Interface mutations in a minibinder against Endonuclease III

The target is bacterial Endonuclease III: MTPSDIPAVNRRLREAFHRVKAPIIDLVAIQTHDPFRVLLGTILSARTQDACTAAACGRLFTVVTTPSDLRRISMAELEKIIYPVGFYRDKARHLKALPDVLEQKFSGVLPDTVEALCELPGVGRKTANLVVALGFGKPAICVDVHVHRITNRLGLIQTKTPFETEMALRQLLPTRYWKTWNSYLVAFGQTRCAPRNPRCNGCPIASFCNACTTKEQRL

The starting binder is: NWDEKFAAFMASYDAELQELEAKYGDAPEGKQAMSDFFARMMKEYDELEDAYYDALNEELAKNQ

Folding the sequences together gives this model.
């Protein structure tokens, strides 16, 4: 894949995206229209199956509407609400700390920049980019393991870490594609371009993909 | 089924976490043991998740 292929590849990824169940954080963004709920869902989603995240969000959103609602919930109750999300005690601690950090640093208002969001407990660049892109609808590109893997498989970039992939894509990918690149590739990785055994046969972007082309040439 | 495999992972995570908390509590001596536990469990989860998506994609191929 070369940069001139980006519009054609994005169109085919968009078509594929609409045929499958959206990733859980995309569903949270669509259903709530709330950057704060996108933040909560994104924190819960780390190393957690989408169905588990969905159930935990369903429980959490019945009792948490604003950051101040997290103050009223005890640590033990919060752990129980989000169980069995992965690493639920660390996540509960991070969620419980959110109201005070937001009040102290941001006047109780959720910030809308990656750098400011990274100051929140349990929020790294992946979470921050996803909240800016899906929560606030602003230009940001979240790079998780799916985005990193598939973008490298395509041959659009050659990178070793998700951070290097984010930096390379911020330079290479036109801004109009940033918000949806994560959503499209997460869904694609969940349903076709698997971690070890990708379904290259019948892949809608196979003709643009270095990994698929190289595999076919070696047969 | 995969729901059972992820539930078994959580049961293993909980059991070992309870053992470490009972052994060390909040003592500084347990910090390295807790850190090693979390790093190992993160790696084990990532391997399980990769296997899940590979198996899911095989199943989707049968239905197409």
């Amino acid at each position: 894949m070369t940069p001139s292929d980006i519009p054609a590849v994005n169109r085919r990824l968009r078509e594929a995206f609409h045929r499958v169940k959206a990733p859980i954080i995309d569903l949270v963004a669509i259903q709530t229209h709330d950057p704060f709920r996108v933040l909560l869902g994104t924190i819960l989603s780390a190393r957690t199956q989408d169905a588990c995240t969905a159930a935990a969000c369903g429980r959490l959103f019945t009792v948490v509407t604003t950051p101040s609602d997290l103050r009223r919930i005890s640590m033990a109750e919060l752990e129980k609400i989000i169980y069995p999300v992965g690493f639920y005690r660390d996540k509960a601690r991070h969620l419980k700390a959110l109201p005070d950090v937001l009040e102290q640093k941001f006047s109780g208002v959720l910030p809308d920049t990656v750098e400011a969001l990274c100051e929140l407990p349990g929020v790294g660049r992946k979470t921050a980019n996803l909240v800016v892109a899906l929560g606030f609808g602003k230009p940001a590109i979240c790079v998780d393991v799916h985005v990193h893997r598939i973008t490298n498989r395509l041959g659009l970039i050659q990178t070793k870490t998700p951070f290097e992939t984010e930096m390379a894509l911020r330079q290479l990918l036109p801004t109009r594609y940033w918000k949806t690149w994560n959503s499209y590739l997460v869904a694609f990785g969940q349903t076709r371009c698997a971690p070890r055994n990708p379904r290259c046969n019948g892949c809608p972007i196979a003709s643009f993909c270095n990994a698929c082309t190289t595999k076919e040439q070696r047969l | 089924n995969w729901d059972e495999k992820f539930a078994a992972f959580m049961a293993s995570y909980d059991a070992e976490l309870q053992e470490l908390e009972a052994k060390y509590g909040d003592a500084p001596e347990g910090k390295q043991a807790m850190s090693d536990f979390f790093a190992r469990m993160m790696k084990e989860y990532d391997e399980l998740e990769d296997a899940y998506y590979d198996a899911l994609n095989e199943e989707l191929a049968k239905n197409q």

Every structure and binding outcome here is a computed prediction, with no affinity measurements behind it.

The first variant puts Y53N into the starting binder, and predicted affinity decreases. In the parent, Y53 sits on the binder's second helix, lies against target H146, Q190 and P195, and hydrogen bonds to Q190. With asparagine there is no reliable placement of the binder. Asparagine can still hydrogen bond, but it probably lacks the reach and broad surface needed to span this patch.

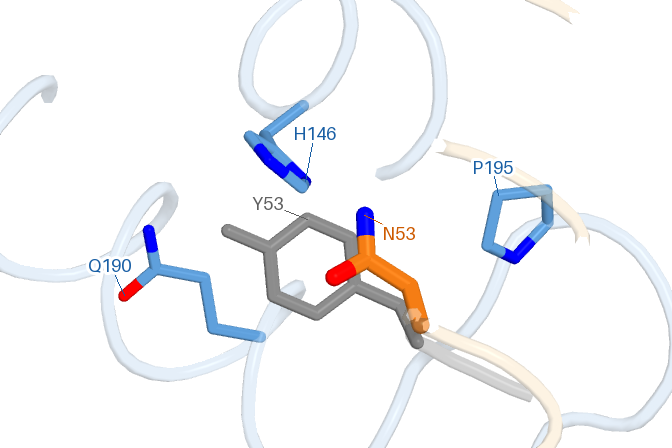
Y53N beside target H146, Q190 and P195, with the old side chain in gray, the new one in orange and target residues in blue. The close-ups each come from a single predicted structure, whose polar contacts are dashed; the text follows the consensus of the predictions, so the two can differ.

N57E, one turn further along that helix, also lowers predicted affinity. Binder N57 hydrogen bonds to the backbone of target Q190 and R192 while nestling among T191, R192, A194 and R199. The variant's binding mode is uncertain. Glutamate is longer, charged and unable to donate hydrogen bonds as an amide does, any of which could make it a poor fit so close to the target backbone.

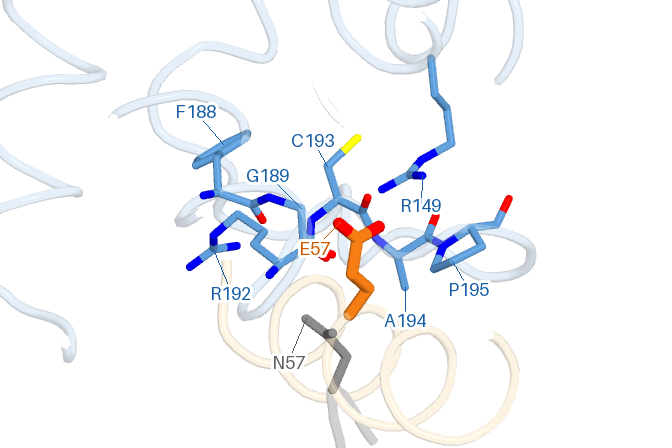
N57E laid onto the parent's pose, with target R149, F188, G189 and R192 through P195.

With F38I, predicted affinity increases sharply. This second-helix position touches target F87 both before and after, so the local contacts don't explain the gain, though a smaller branched side chain may fit the ring more comfortably. Further away, binder D54 picks up target P195, and binder N57 moves a backbone hydrogen bond from target Q190 to N197 and leaves T191. This variant becomes the parent.

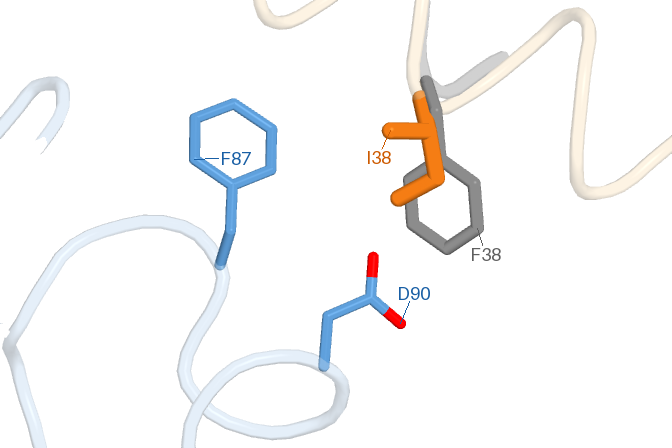
F38I with target F87 and D90.

Y13R, on the binder's first helix, brings a large decrease in predicted affinity. The tyrosine rests against target F87 and Y88, forming an aromatic cluster, and the arginine variant has no dependable docked arrangement. A flexible cation is presumably a poor replacement for that ring, especially with the positive target R89 nearby.

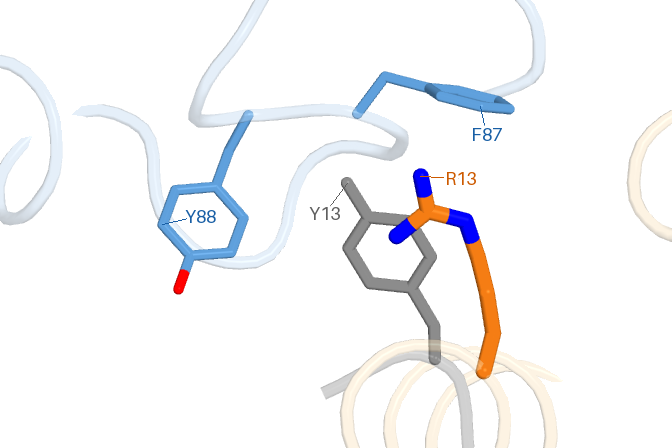
Y13R with target F87 and Y88.

Predicted affinity falls steeply with D46A. Binder D46, in the middle of the second helix, forms a salt bridge with target R47. Alanine has no charge to offer the arginine, and the complex can no longer be modelled with confidence. The likely reading is that this ion pair helps hold the helix in place.

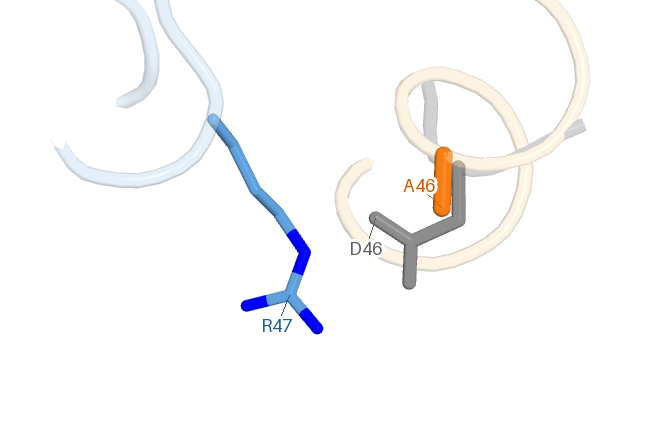
D46A superimposed on the parent's pose, next to target R47.

A61Y increases predicted affinity. Near the end of the binder's second helix, alanine reaches only target R199. Tyrosine keeps that contact, adds one with target R192 and hydrogen bonds to the backbone of T191, so it seems to use surface that a methyl group leaves uncovered. Binder N57 also regains target T191 and its bond to the Q190 backbone, giving up the one to N197. The parent now carries F38I+A61Y.

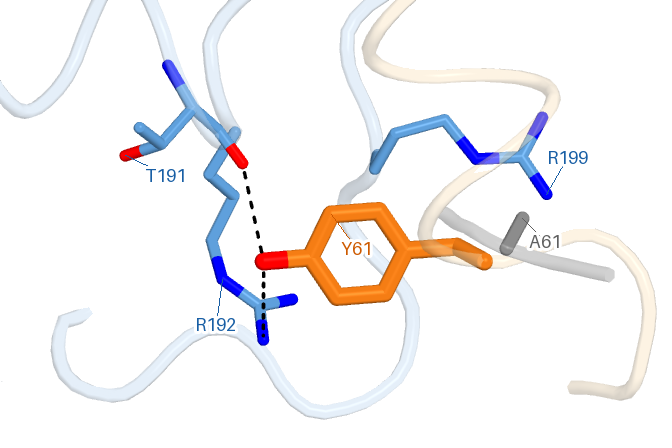
A61Y with target T191, R192 and R199.

On this parent, D54A causes a large drop in predicted affinity. Binder D54 hydrogen bonds to the backbone of target R196 and N197 and makes a salt bridge with R196. Alanine keeps no consistent hold on that loop. Binder Y53 also loses target P195, and binder N57 loses its bond to the target Q190 backbone, which suggests that the aspartate steadies its neighbors.

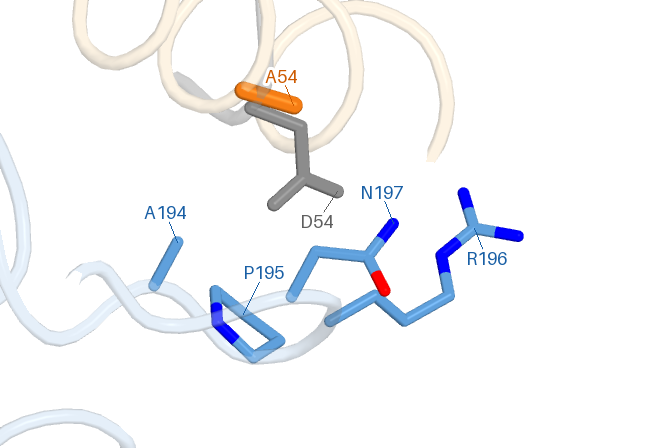
D54A with target A194, P195, R196 and N197.

L17Y, on the first helix, raises predicted affinity. Leucine and tyrosine both lie against target R89, but an aromatic ring may be the better partner for arginine's flat, charged end. Nearby, binder D14 gains a salt bridge with R89 and contact with target Y88, and binder F9 reaches target F87, while binder M10 and D14 lose interactions with target Y83. The benefit could come partly from this rearrangement. The parent becomes L17Y+F38I+A61Y.

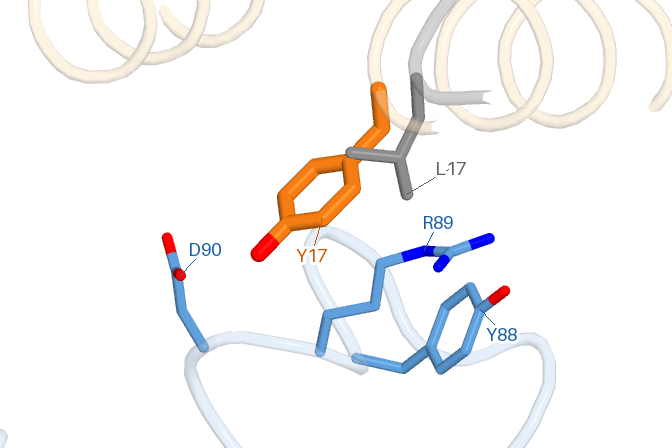
L17Y with target Y88, R89 and D90.

Y45A decreases predicted affinity by a wide margin. From the second helix, binder Y45 lies along target R47 and T48 and hydrogen bonds to the backbone of T48 and Q49, as well as to the Q49 side chain. Alanine touches target R47 and F87 but makes none of those bonds. Since ring and hydroxyl go together, this variant alone cannot say which matters more.

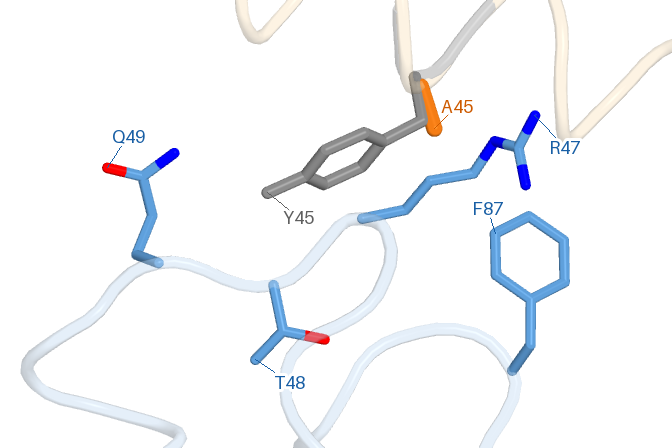
Y45A with target R47, T48, Q49 and F87.

A steep decrease in predicted affinity follows D54K. The aspartate's bonds to the backbone of target R196 and N197 disappear, and lysine finds no lasting partner. The binder shifts, separating its D50, Y52 and Y53 from target P195, Q49 and H146, respectively. A charged lysine cannot accept hydrogen bonds from backbone NH groups, and it is probably repelled by target R196 too.

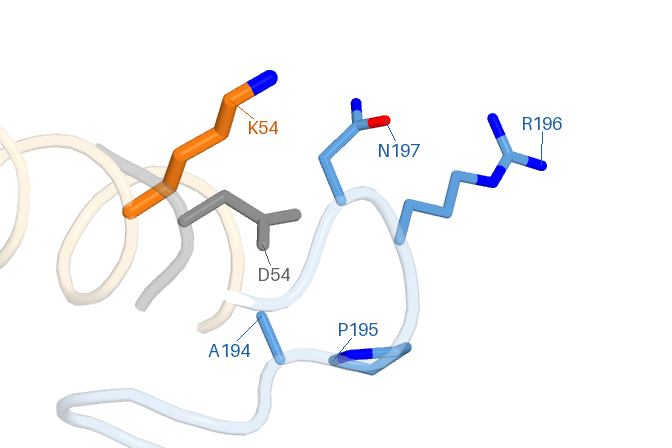
D54K with target A194, P195, R196 and N197.

With Y17Q, predicted affinity is much lower than the parent's. Glutamine still touches target R89, as tyrosine does, and even adds a hydrogen bond to it, so no lost contact accounts for the result. Since both leucine and tyrosine do better, this position seems to need a substantial nonpolar or aromatic surface more than a polar bond that must compete with water.

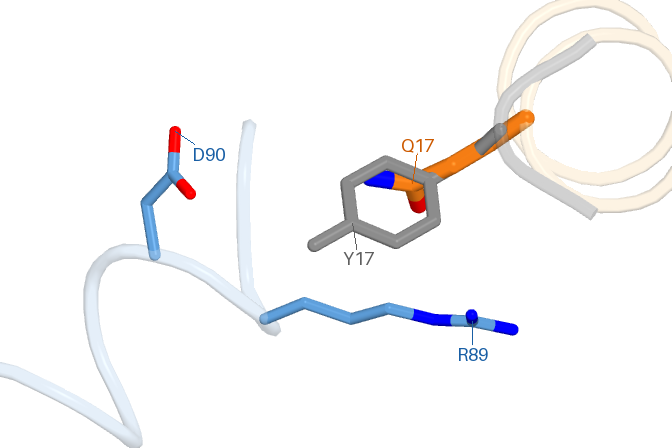
Y17Q with target R89 and D90.

D54A comes up again, now on the parent containing Y17, and predicted affinity decreases, though less severely than before. This time alanine stays in contact with target R196, but the bonds to the R196 and N197 backbone are still missing. Binder Y53 loses target P195, and binder N57 loses target A194 and its bond to the Q190 backbone. Both backgrounds point to the carboxylate as the useful feature.

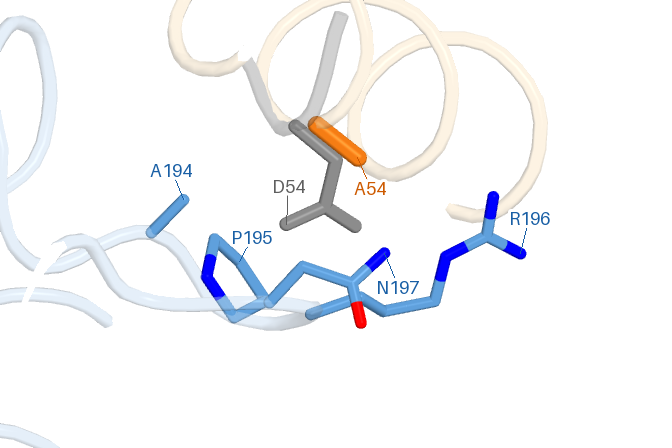
D54A in the Y17 background, with target A194, P195, R196 and N197.

D46G sharply reduces predicted affinity. The salt bridge to target R47 is no longer possible, and no trustworthy binding mode emerges. Glycine may also loosen the binder's helix, but helix-friendly alanine fares badly here as well, so loss of the acidic side chain is the simpler explanation for both.

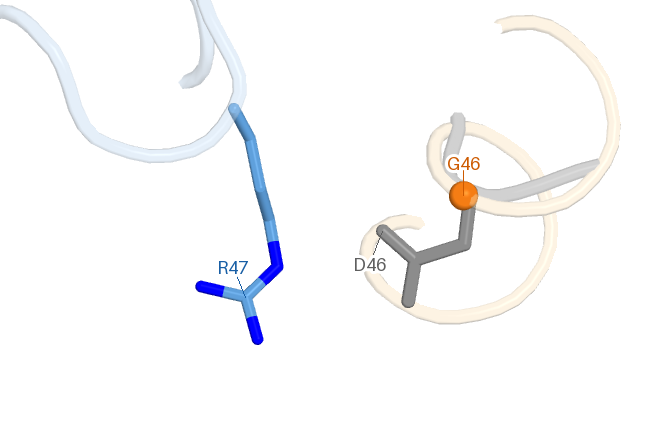
D46G with target R47.

Predicted affinity drops heavily with Y13L. In this parent, binder Y13 spans target F87, Y88 and R89, whereas leucine reaches only F87. Along the same helix, binder F9, M10 and D14 lose their packing against target F87, P84 and Y88, respectively. Taken with Y13R, this suggests that neither length nor hydrophobicity is enough, and that the broad ring helps seat the first helix.

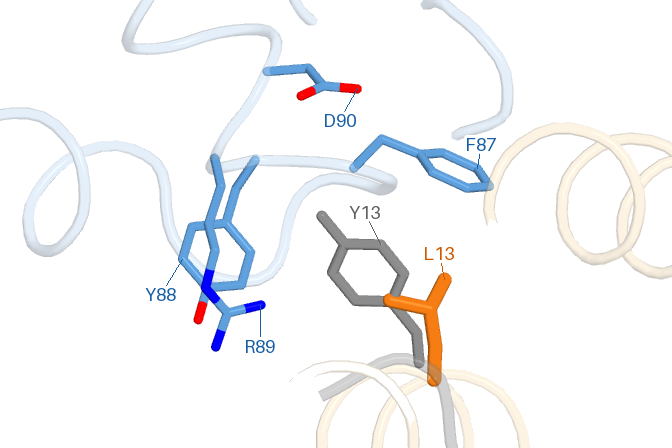
Y13L with target F87, Y88, R89 and D90.

N57L gives a decrease in predicted affinity. Leucine fits among target Q190, T191, R192 and A194, and its main chain hydrogen bonds to R199, but the asparagine's bonds to the Q190 and R192 backbone are gone. Binder Y53 also comes away from target H146 and P195. New contacts from binder M10 to target Y83 and binder Y45 to target F87 apparently don't compensate. Alongside N57E, this argues for a short, neutral, polar side chain.

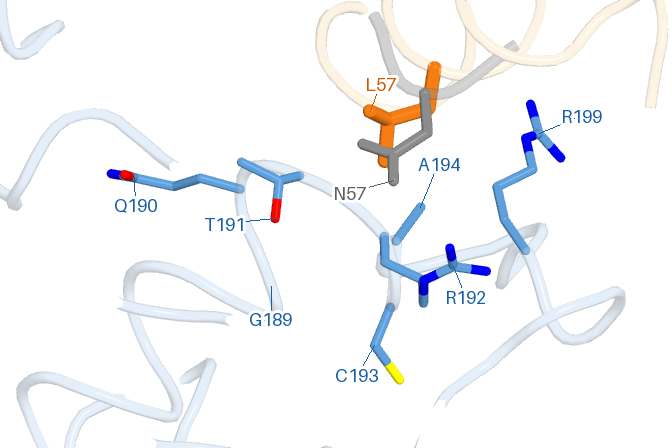
N57L with target G189 through A194 and R199.

For Y45F, the decrease in predicted affinity is large. Phenylalanine touches target R47 and F87, just as alanine does, and makes none of the tyrosine's hydrogen bonds to T48 and Q49. Binder I38 gains a contact with target D90, to little apparent benefit. The mutation removes only the hydroxyl, making this good evidence that its hydrogen bonds are central to what Y45 contributes.

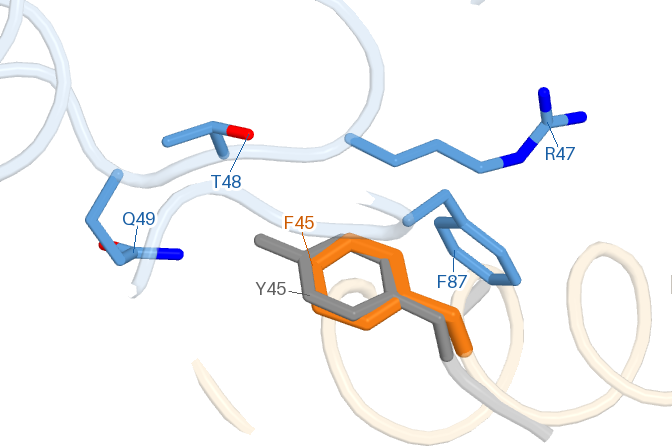
Y45F with target R47, T48, Q49 and F87.

Predicted affinity goes down with D50S. Both side chains touch target P195 from the second helix, so the direct contacts leave the cause unclear. Binder N57 does lose its bond to the target Q190 backbone, and removing a negative charge near an arginine-rich target loop may also have a cost.

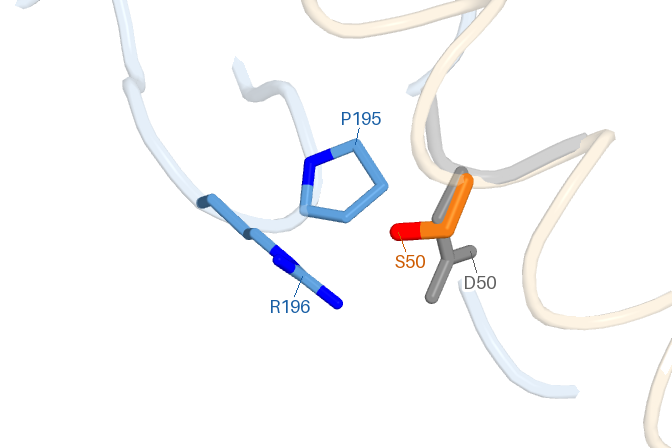
D50S with target P195 and R196.

Y52S leaves predicted affinity essentially unchanged, and the parent is kept. The second-helix tyrosine leans on target Q49, while serine hydrogen bonds to it. Binder W2 now touches and bonds to Q49 too, as binder F6 loses its contact and binder Y45 its bond to that side chain. Binder M10 also gains target Y83. The exchanges seem to balance, perhaps because Y45 keeps its bonds to the target backbone.

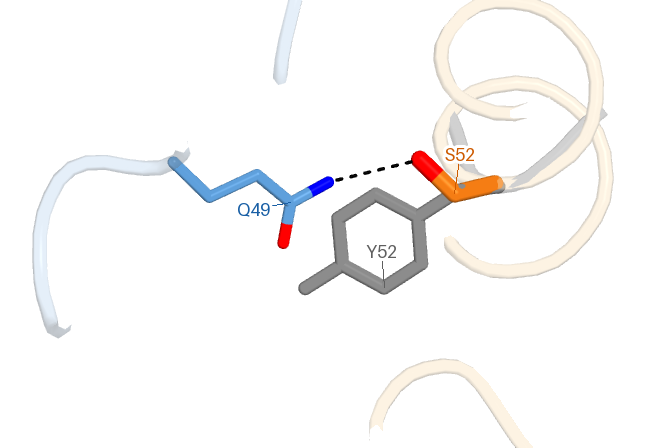
Y52S with target Q49.

The best design overall is L17Y+F38I+A61Y, with a confidently modelled interface and a predicted affinity far above that of the starting binder. Its sequence is: NWDEKFAAFMASYDAEYQELEAKYGDAPEGKQAMSDFIARMMKEYDELEDAYYDALNEELYKNQ

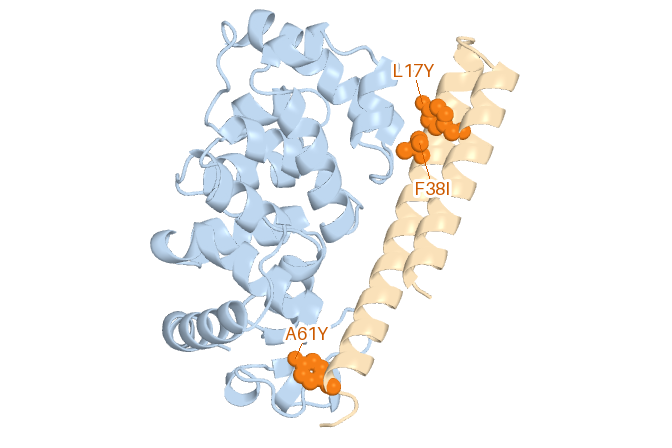
The whole final complex, with the target in pale blue, the binder in pale orange and the side chains of L17Y+F38I+A61Y as orange spheres.

Against target F87, Y88 and R89, the predictions favor well-fitted aromatic and nonpolar side chains. That means tyrosine at binder positions 13 and 17, with D14 alongside to pair with the arginine, and isoleucine in preference to phenylalanine at 38. They disfavor arginine or leucine at 13 and glutamine at 17.

At the target loop from R47 to Q49, they favor specific polar groups: an aspartate at binder position 46 for the salt bridge, and a tyrosine at 45 whose hydroxyl reaches the target backbone. Removing either group greatly decreases predicted affinity. Binder position 52 is more forgiving and accepts serine as well as tyrosine.

Along target Q190 to R199, the predictions favor tyrosine at binder position 53, aspartate at 50, and side chains that hydrogen bond to the target backbone: aspartate at 54, asparagine at 57 and tyrosine at 61. The changes they advise against here are shrinking 53 to asparagine, removing or reversing the negative charges beside the arginine-rich loop, and replacing the amide at 57 with a longer acid or a purely nonpolar group.